Designing a minibinder against a Micromonospora sigma factor

The starting design is a 92-residue helical minibinder that lays its second helix across the target, an ECF-subfamily RNA polymerase sigma-70 factor from Micromonospora. All structures here are computed, and effects on binding are judged from those models rather than measured.

Target: MVERPGGSTRPTDHRAAPTVPPPRRRDVLSPETVAAFSDFYRKEVGRLVAFLVWQGASVADAADVAQETMRRALEQWNTIRSPGPWTRRVASREYARRMAYLVELPADDLADRTPLLRASASEIAAWEARQEELRLLGHLPSRQRQVMAWTLEGYQPAEIAEQLRMTPEAVRSSLLKARRTLAALLREEPDRR

Starting design: MAKKTLKEIKEAKKKLKKEKDSVTKEFDKKIKEVEKKLDKLGDDDGEERDELEYILQKLYAQRGRSRFKFLIKLFLLEEEEDEAEEEIKKKK

The predicted pose of the binder on its target:
Amino acid sequence: MVERPGGSTRPTDHRAAPTVPPPRRRDVLSPETVAAFSDFYRKEVGRLVAFLVWQGASVADAADVAQETMRRALEQWNTIRSPGPWTRRVASREYARRMAYLVELPADDLADRTPLLRASASEIAAWEARQEELRLLGHLPSRQRQVMAWTLEGYQPAEIAEQLRMTPEAVRSSLLKARRTLAALLREEPDRR
Amino acid sequence: MAKKTLKEIKEAKKKLKKEKDSVTKEFDKKIKEVEKKLDKLGDDDGEERDELEYILQKLYAQRGRSRFKFLIKLFLLEEEEDEAEEEIKKKK
């Protein structure tokens, strides 16, 4: 059983931290590294899950990919210059790999009804608002959803182009197409509810 | 109907950006308050930690939805701007 970072064992009741196995990799697990990664993880894991959900992942798949991505980030922490873009790039590639491999995925409605949805009425309302956002994004092809997800995280077209290995012109074209699709959709969908 | 002028559209975009920045700042302030409380908790405070982490994830979700709404409003204004620019070109 492993546990170093990630708090799988959180026993402040146990006597001392020295119960952690003596590591041969002293420079990997310095107190400063652990503190910096923990702060990054807390701020970023939920955003990474949402980022993948906007690209079409179920909540369960997004959580799983996000956790694996964060574990890899910790292992390489001292070599990663920009952890935010790095984790998004790694997570997107892992999700794309899963999509290419598993064409027979379970229905997404089961994932949306997991125990996580037993939350308060306020969480149920937040979930329903997310369904409308996902419905709108569902009208976009995969590449346009991808560019939208990066844009929603605050990246500029040139930065997105670097991360996705596209030209900046291709990124701007994808955004323009997404804009045209969503604007047309919203003009044709008067309030039907 | 009464179409916005190009100047009015550009003013609306500027107002939208200002509103977006203000709303984002409010979310970031609340997030920082929750993170500060989390930093003060020890490992013994598991139930309180779970509660605060739930609130934190809710705030991130609400901030993300706000960003989506602002992007959509910006997209609609950009469509209007393109239409207004095309009409100016046709008068030449």

Binder Y60 rests against target K43 and R47. Further along, binder F68, L71, I72, F75 and L76 cover a largely nonpolar target patch comprising L137, M148, L152, L182 and A183. Binder E78, E79, D82 and E83 then form salt bridges among target R179, R180 and R187. Every substitution is in the binder, and each variant is built from and compared with the reference, the best design so far.

1. Problem: What do R65S, F75D and E78D do to the starting design?

Solution: They are predicted to impair binding severely, leaving no reliable placement. Binder F75 lies against target M148, R179 and L182, where aspartate probably buries charge in place of a nonpolar ring. Shortening binder R65 and E78 may also cost contacts with target E133 and R179, respectively.

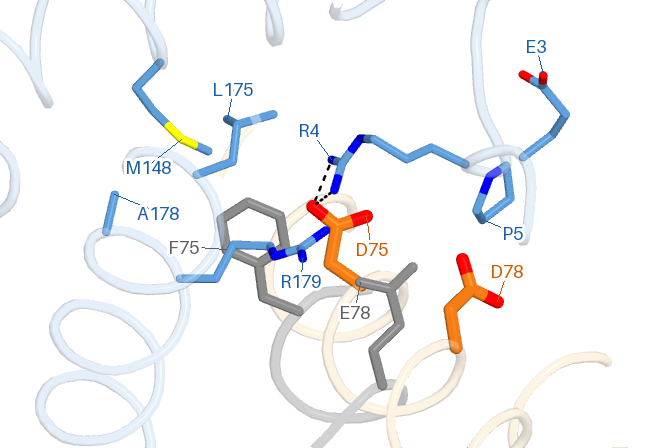
F75D and E78D near target M148, L175 and R179, with old side chains gray, new ones orange and target residues blue. Each close-up shows one of several predicted models, with close polar atoms joined by dashes; only those that persist from model to model count as bonds in the text.

2. Problem: How does the pair F68R and L76Q fare?

Solution: Predicted affinity decreases sharply, and the model cannot settle on a pose. Binder F68 touches target E133, L137 and L152, while binder L76 touches target A183. Arginine could pair with the glutamate, but both replacements bring polar groups to mostly greasy surroundings, a likely penalty.

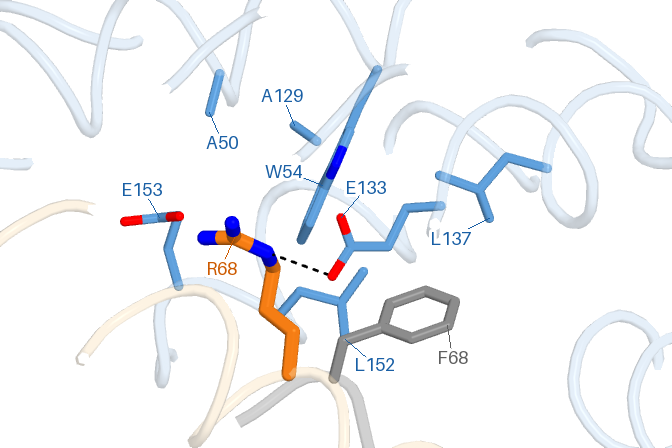
F68R beside target W54, E133, L137 and L152.

3. Problem: What follows from R49Y, F68Y and D82W?

Solution: The variant is predicted to bind far more weakly, with its position uncertain. Tyrosine at binder 68 may push a hydroxyl among the target leucines, and tryptophan cannot replace the salt bridges from binder D82 to target R179 and R180. Any relief from removing binder R49 near target R42 seems insufficient.

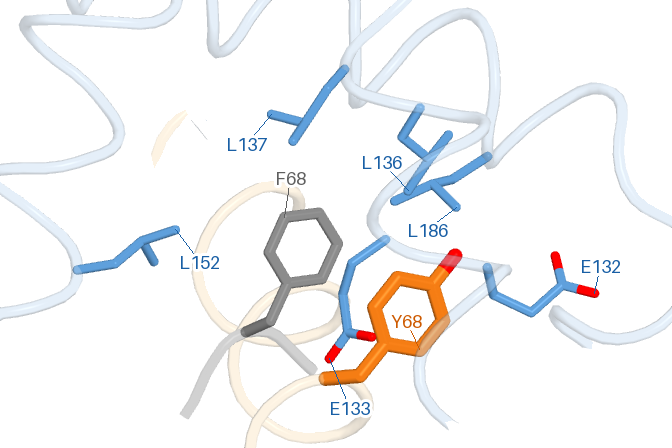
F68Y among target E133, L136, L137 and L152.

4. Problem: What is the effect of Q62E with F68L?

Solution: The pair is predicted to improve binding and becomes the reference. Leucine keeps the ring's contacts with target E133, L137 and L152, suggesting that an aliphatic group can serve here. Binder I72 gains target E133, while binder R65 loses target A129. Binder 62 has no lasting contact in either form, so the contacts do not clearly explain the gain.

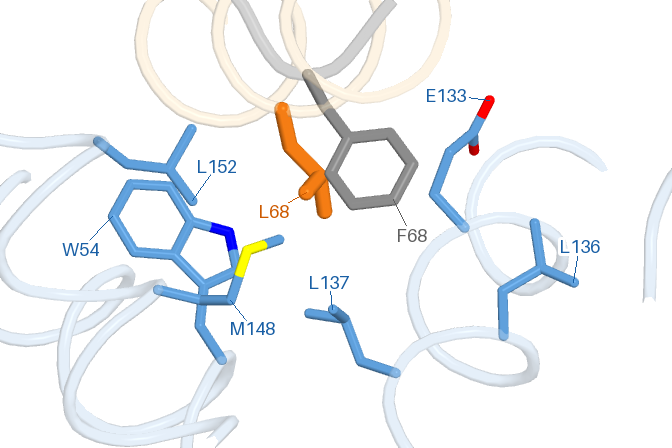
F68L facing target E133, L137, M148 and L152.

5. Problem: How do D50E, L71I and I72L compare with this reference?

Solution: Predicted affinity decreases, and the binder sits differently. Binder 71 keeps target L152 but loses M148, perhaps because isoleucine branches nearer the backbone. Binder 72 trades target E133 for R179 and L182, while binder 50 stays off the interface.

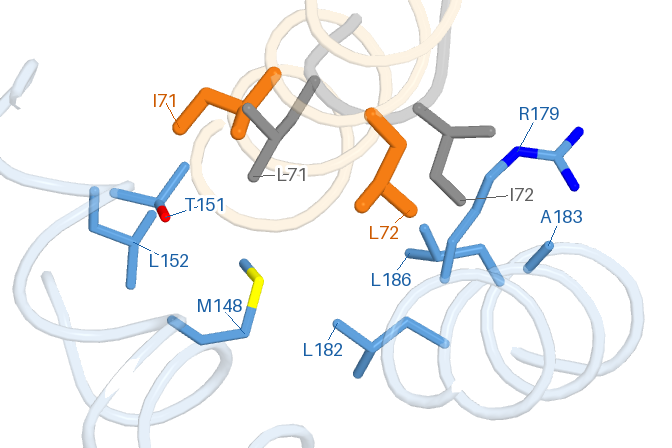
I72L and L71I near target M148, L152, R179 and L182, with the old binder overlaid on the new pose.

6. Problem: What happens with R63W, G64L and L76W?

Solution: The set is predicted to impair binding greatly, and no dependable pose emerges. Binder G64 only grazes target W54, and binder L76 fits against target A183 and L186. Larger side chains may crowd these sites, outweighing the removal of binder R63's charge near target R47.

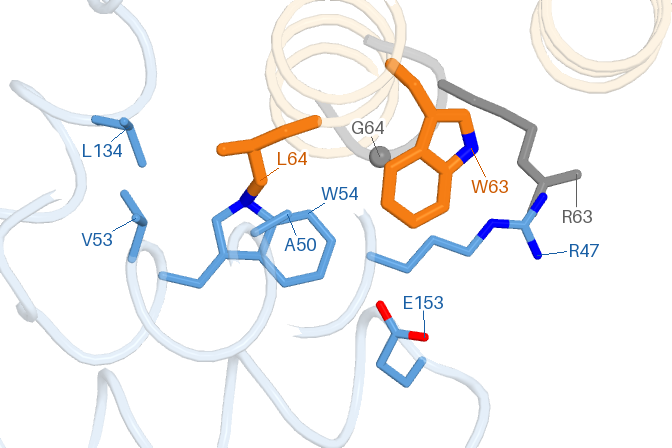
G64L and R63W near target R47, A50 and W54.

7. Problem: What do D43E and A61D bring?

Solution: The variant is predicted to bind much more weakly, in a different pose. Binder A61 skims target G46, whereas the new aspartate lies against target E132, a potentially repulsive pairing. Binder 43, in a loop, makes no persistent contact either way, so its role is unclear.

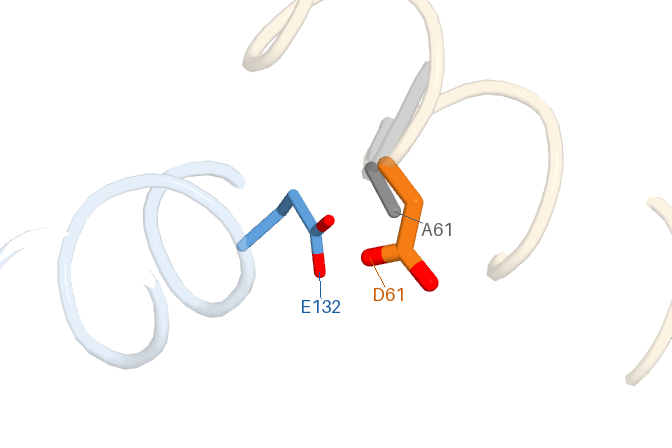
A61D beside target E132, with the old binder superimposed on the new pose.

8. Problem: How does D43E fare alongside E53V?

Solution: Predicted affinity falls steeply, with no trustworthy placement. Binder E53 only brushes target R42 and binder D43 is off the interface, so contacts explain little. Valine's poor helix propensity might contribute, as might D43E, shared with variant 7.

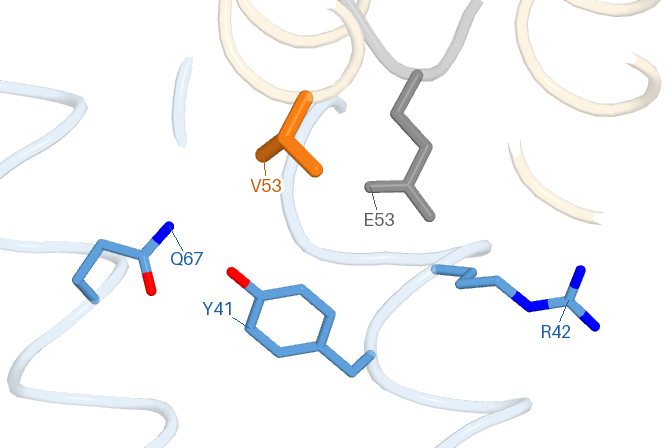
E53V near target Y41, R42 and Q67.

9. Problem: What results from E35D, L71I and E83R?

Solution: They are predicted to impair binding heavily and leave the pose unresolved. E83R turns the salt-bridge partner of target R187 into a like charge. L71I may again disturb the fit with target M148, while binder E35 has only a faint touch on target K43 to lose.

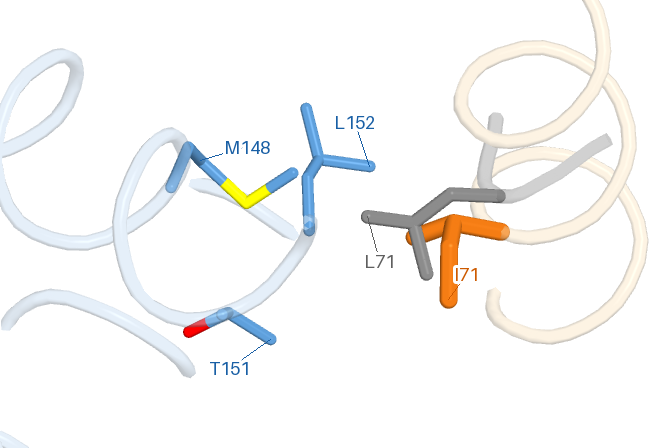
L71I beside target M148, T151 and L152.

10. Problem: What is the outcome of Y60F with E79M?

Solution: The variant is predicted to bind far more weakly and has no convincing pose. Binder Y60 lies along target R42, K43, G46 and R47; phenylalanine keeps the ring but drops the hydroxyl. Methionine cannot reproduce the salt bridges from binder E79 to target R179 and R180. Either loss could matter.

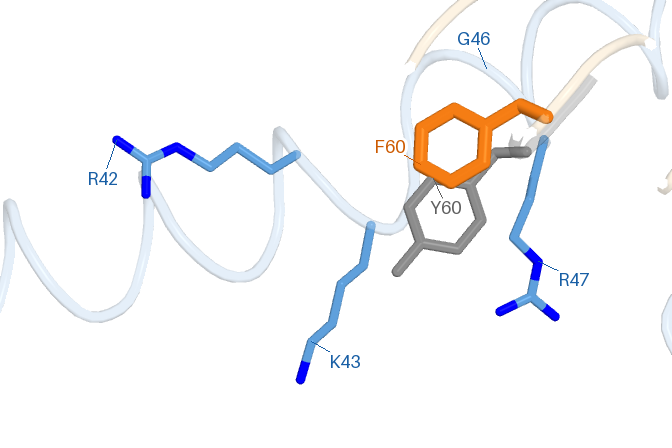
Y60F near target R42, K43 and R47, with the variant overlaid on the reference pose.

11. Problem: How do Y60R and E62Q perform?

Solution: Predicted affinity decreases greatly, and the binder's placement becomes doubtful. Arginine at binder 60 would face target R42, K43 and R47, making repulsion plausible. E62Q reverses an earlier substitution at a position with no stable target contact.

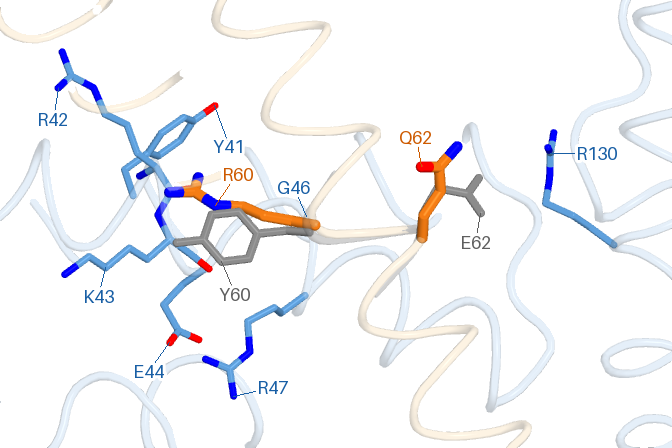
Y60R and E62Q with target R42, K43, R47 and R130, the variant superimposed on the reference pose.

12. Problem: What comes of R49H, E79I and E83N?

Solution: The trio is predicted to impair binding severely, yielding no credible pose. Binder E79 and E83 supply salt bridges to target R179, R180 and R187, and both replacements are neutral. That loss probably outweighs any easing of repulsion between binder 49 and target R42.

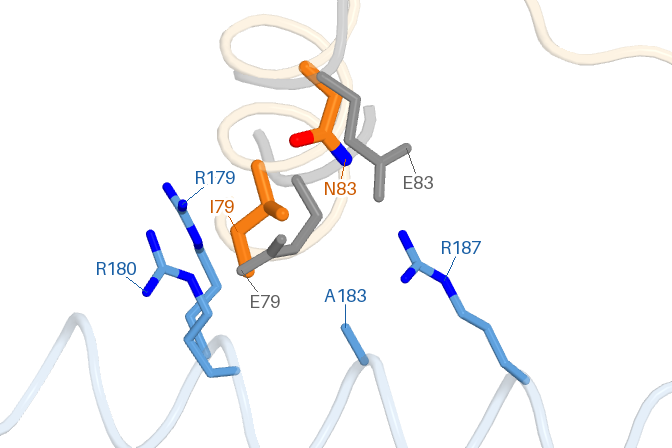
E79I and E83N near target R179, R180 and R187, with the variant overlaid on the reference pose.

13. Problem: What do Y60N, L71I and E78D do together?

Solution: The variant is predicted to bind much more weakly and adopts another pose. Binder 60 leaves the target's R42 to R47 stretch for A129, binder 71 swaps target M148 for T151, and binder 78 loses target R179. With so much displaced, no single cause stands out.

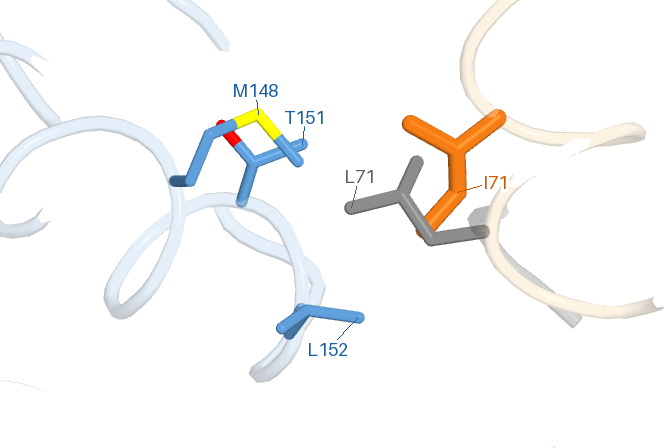
L71I alongside target M148, T151 and L152.

14. Problem: What is the effect of G64T, L68F and I72L?

Solution: Predicted affinity increases, and this becomes the reference, in a shifted pose. Threonine turns binder 64's glancing touch on target W54 into firm contact. The restored binder F68 adds target M148, and binder 72 moves from target E133 to L182 and L186. Fuller nonpolar coverage plausibly offsets the lost contacts of binder D39 with target R42 and binder L71 with target L152. I72L also occurs in variant 5, so its company appears to matter.

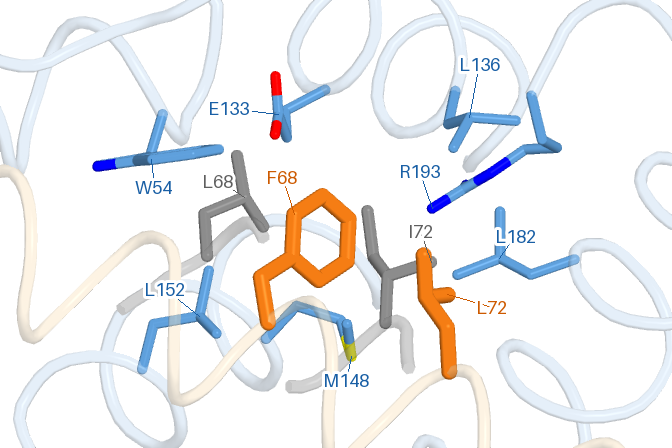
L68F and I72L among target W54, M148, L152 and L182.

15. Problem: How do E53V, Y60H and E78D fare on this background?

Solution: Predicted affinity is essentially unchanged, and the reference stays. Histidine preserves binder 60's contact with target R47. Binder 53 and 78 lose their salt bridges to target R42 and R179, respectively, but still touch them, suggesting that those bridges are dispensable here.

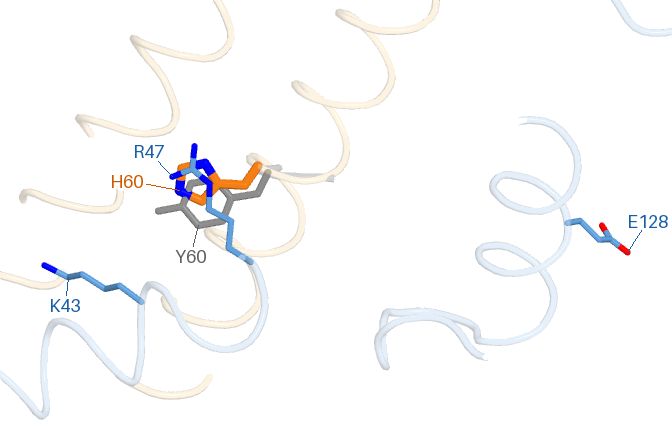
Y60H near target K43, R47 and E128.

16. Problem: What follows from R49D, Y54I and K58M?

Solution: The variant is predicted to bind about as tightly as the reference, which is retained. Binder 49 converts a like-charge encounter with target R42 into a salt bridge. Binder 54 and 58, previously unengaged, now meet target S120 and lightly touch target I124, respectively. These additions may be too exposed to count for much.

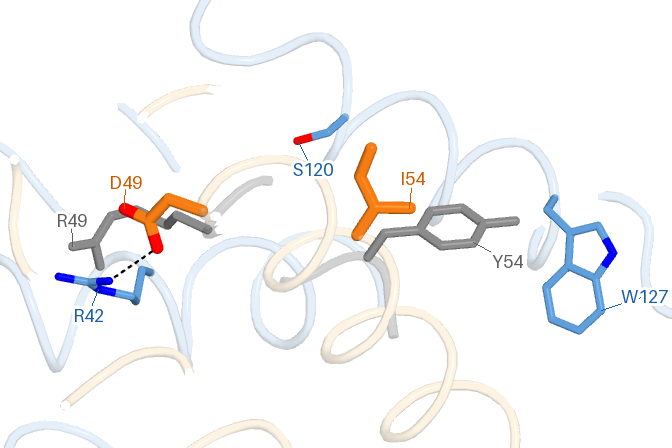
Y54I and R49D near target R42, S120 and W127.

17. Problem: What do R49L, L52A and A61D do?

Solution: They are predicted to improve binding and are carried forward. Leucine removes binder 49's positive charge beside target R42, and binder 52 remains off the interface. Binder D61 gains a salt bridge to target R130, whereas in variant 7 it meets target E132, so its value probably depends on the pose. Binder L38 and L56 also gain target K43, and binder Q57 gains target G46. No substitution can be credited alone.

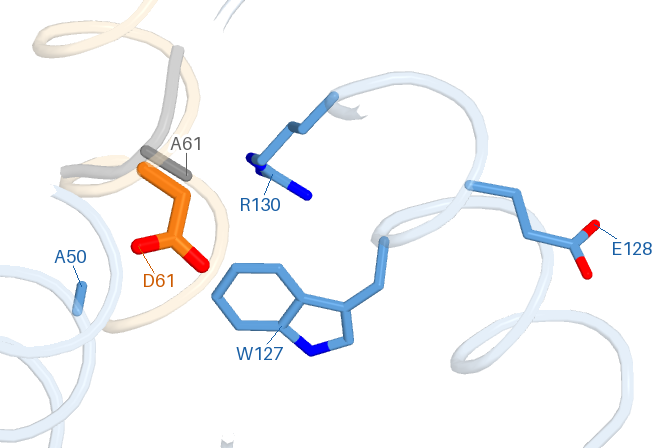
A61D near target W127, E128 and R130.

Variant 17 is the best design overall and is predicted to bind far more tightly than the start, with a confidently modelled interface. It carries R49L, L52A, A61D, Q62E, G64T and I72L, with F68 restored.

Final design: MAKKTLKEIKEAKKKLKKEKDSVTKEFDKKIKEVEKKLDKLGDDDGEELDEAEYILQKLYDERTRSRFKFLLKLFLLEEEEDEAEEEIKKKK

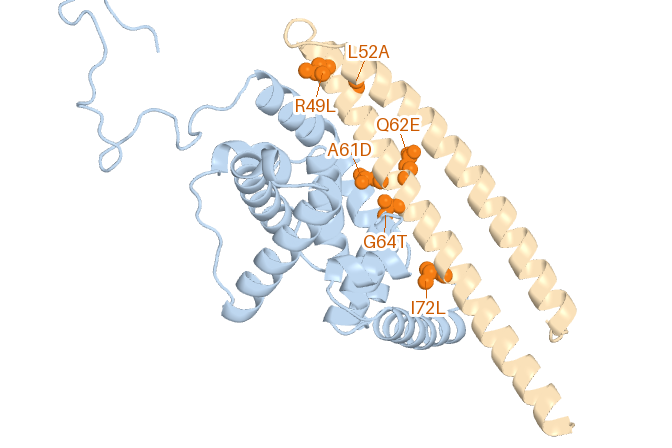
The final complex, with the target pale blue, the binder pale orange and side chains that differ from the start as orange spheres.

For this target, the predictions favor a nonpolar core at binder 68, 71, 72, 75 and 76, covering target L137, M148, L152, L182, A183 and L186. Phenylalanine or leucine serves at 68, phenylalanine at 75 and leucine at the others, while a modest threonine at 64 reaches target W54. They also favor acidic side chains at binder 79, 82 and 83, facing the target arginines from R179 to R187, and, in the final pose, aspartate at 61 opposite target R130. Binder 60 accepts tyrosine or histidine against target R47.

The predictions argue against polar or charged groups in the core, bulky residues at binder 64 and 76, isoleucine at 71, arginine at 60 and loss of acidity at 79, 82 or 83. Because every variant combines substitutions, each of these preferences remains an inference.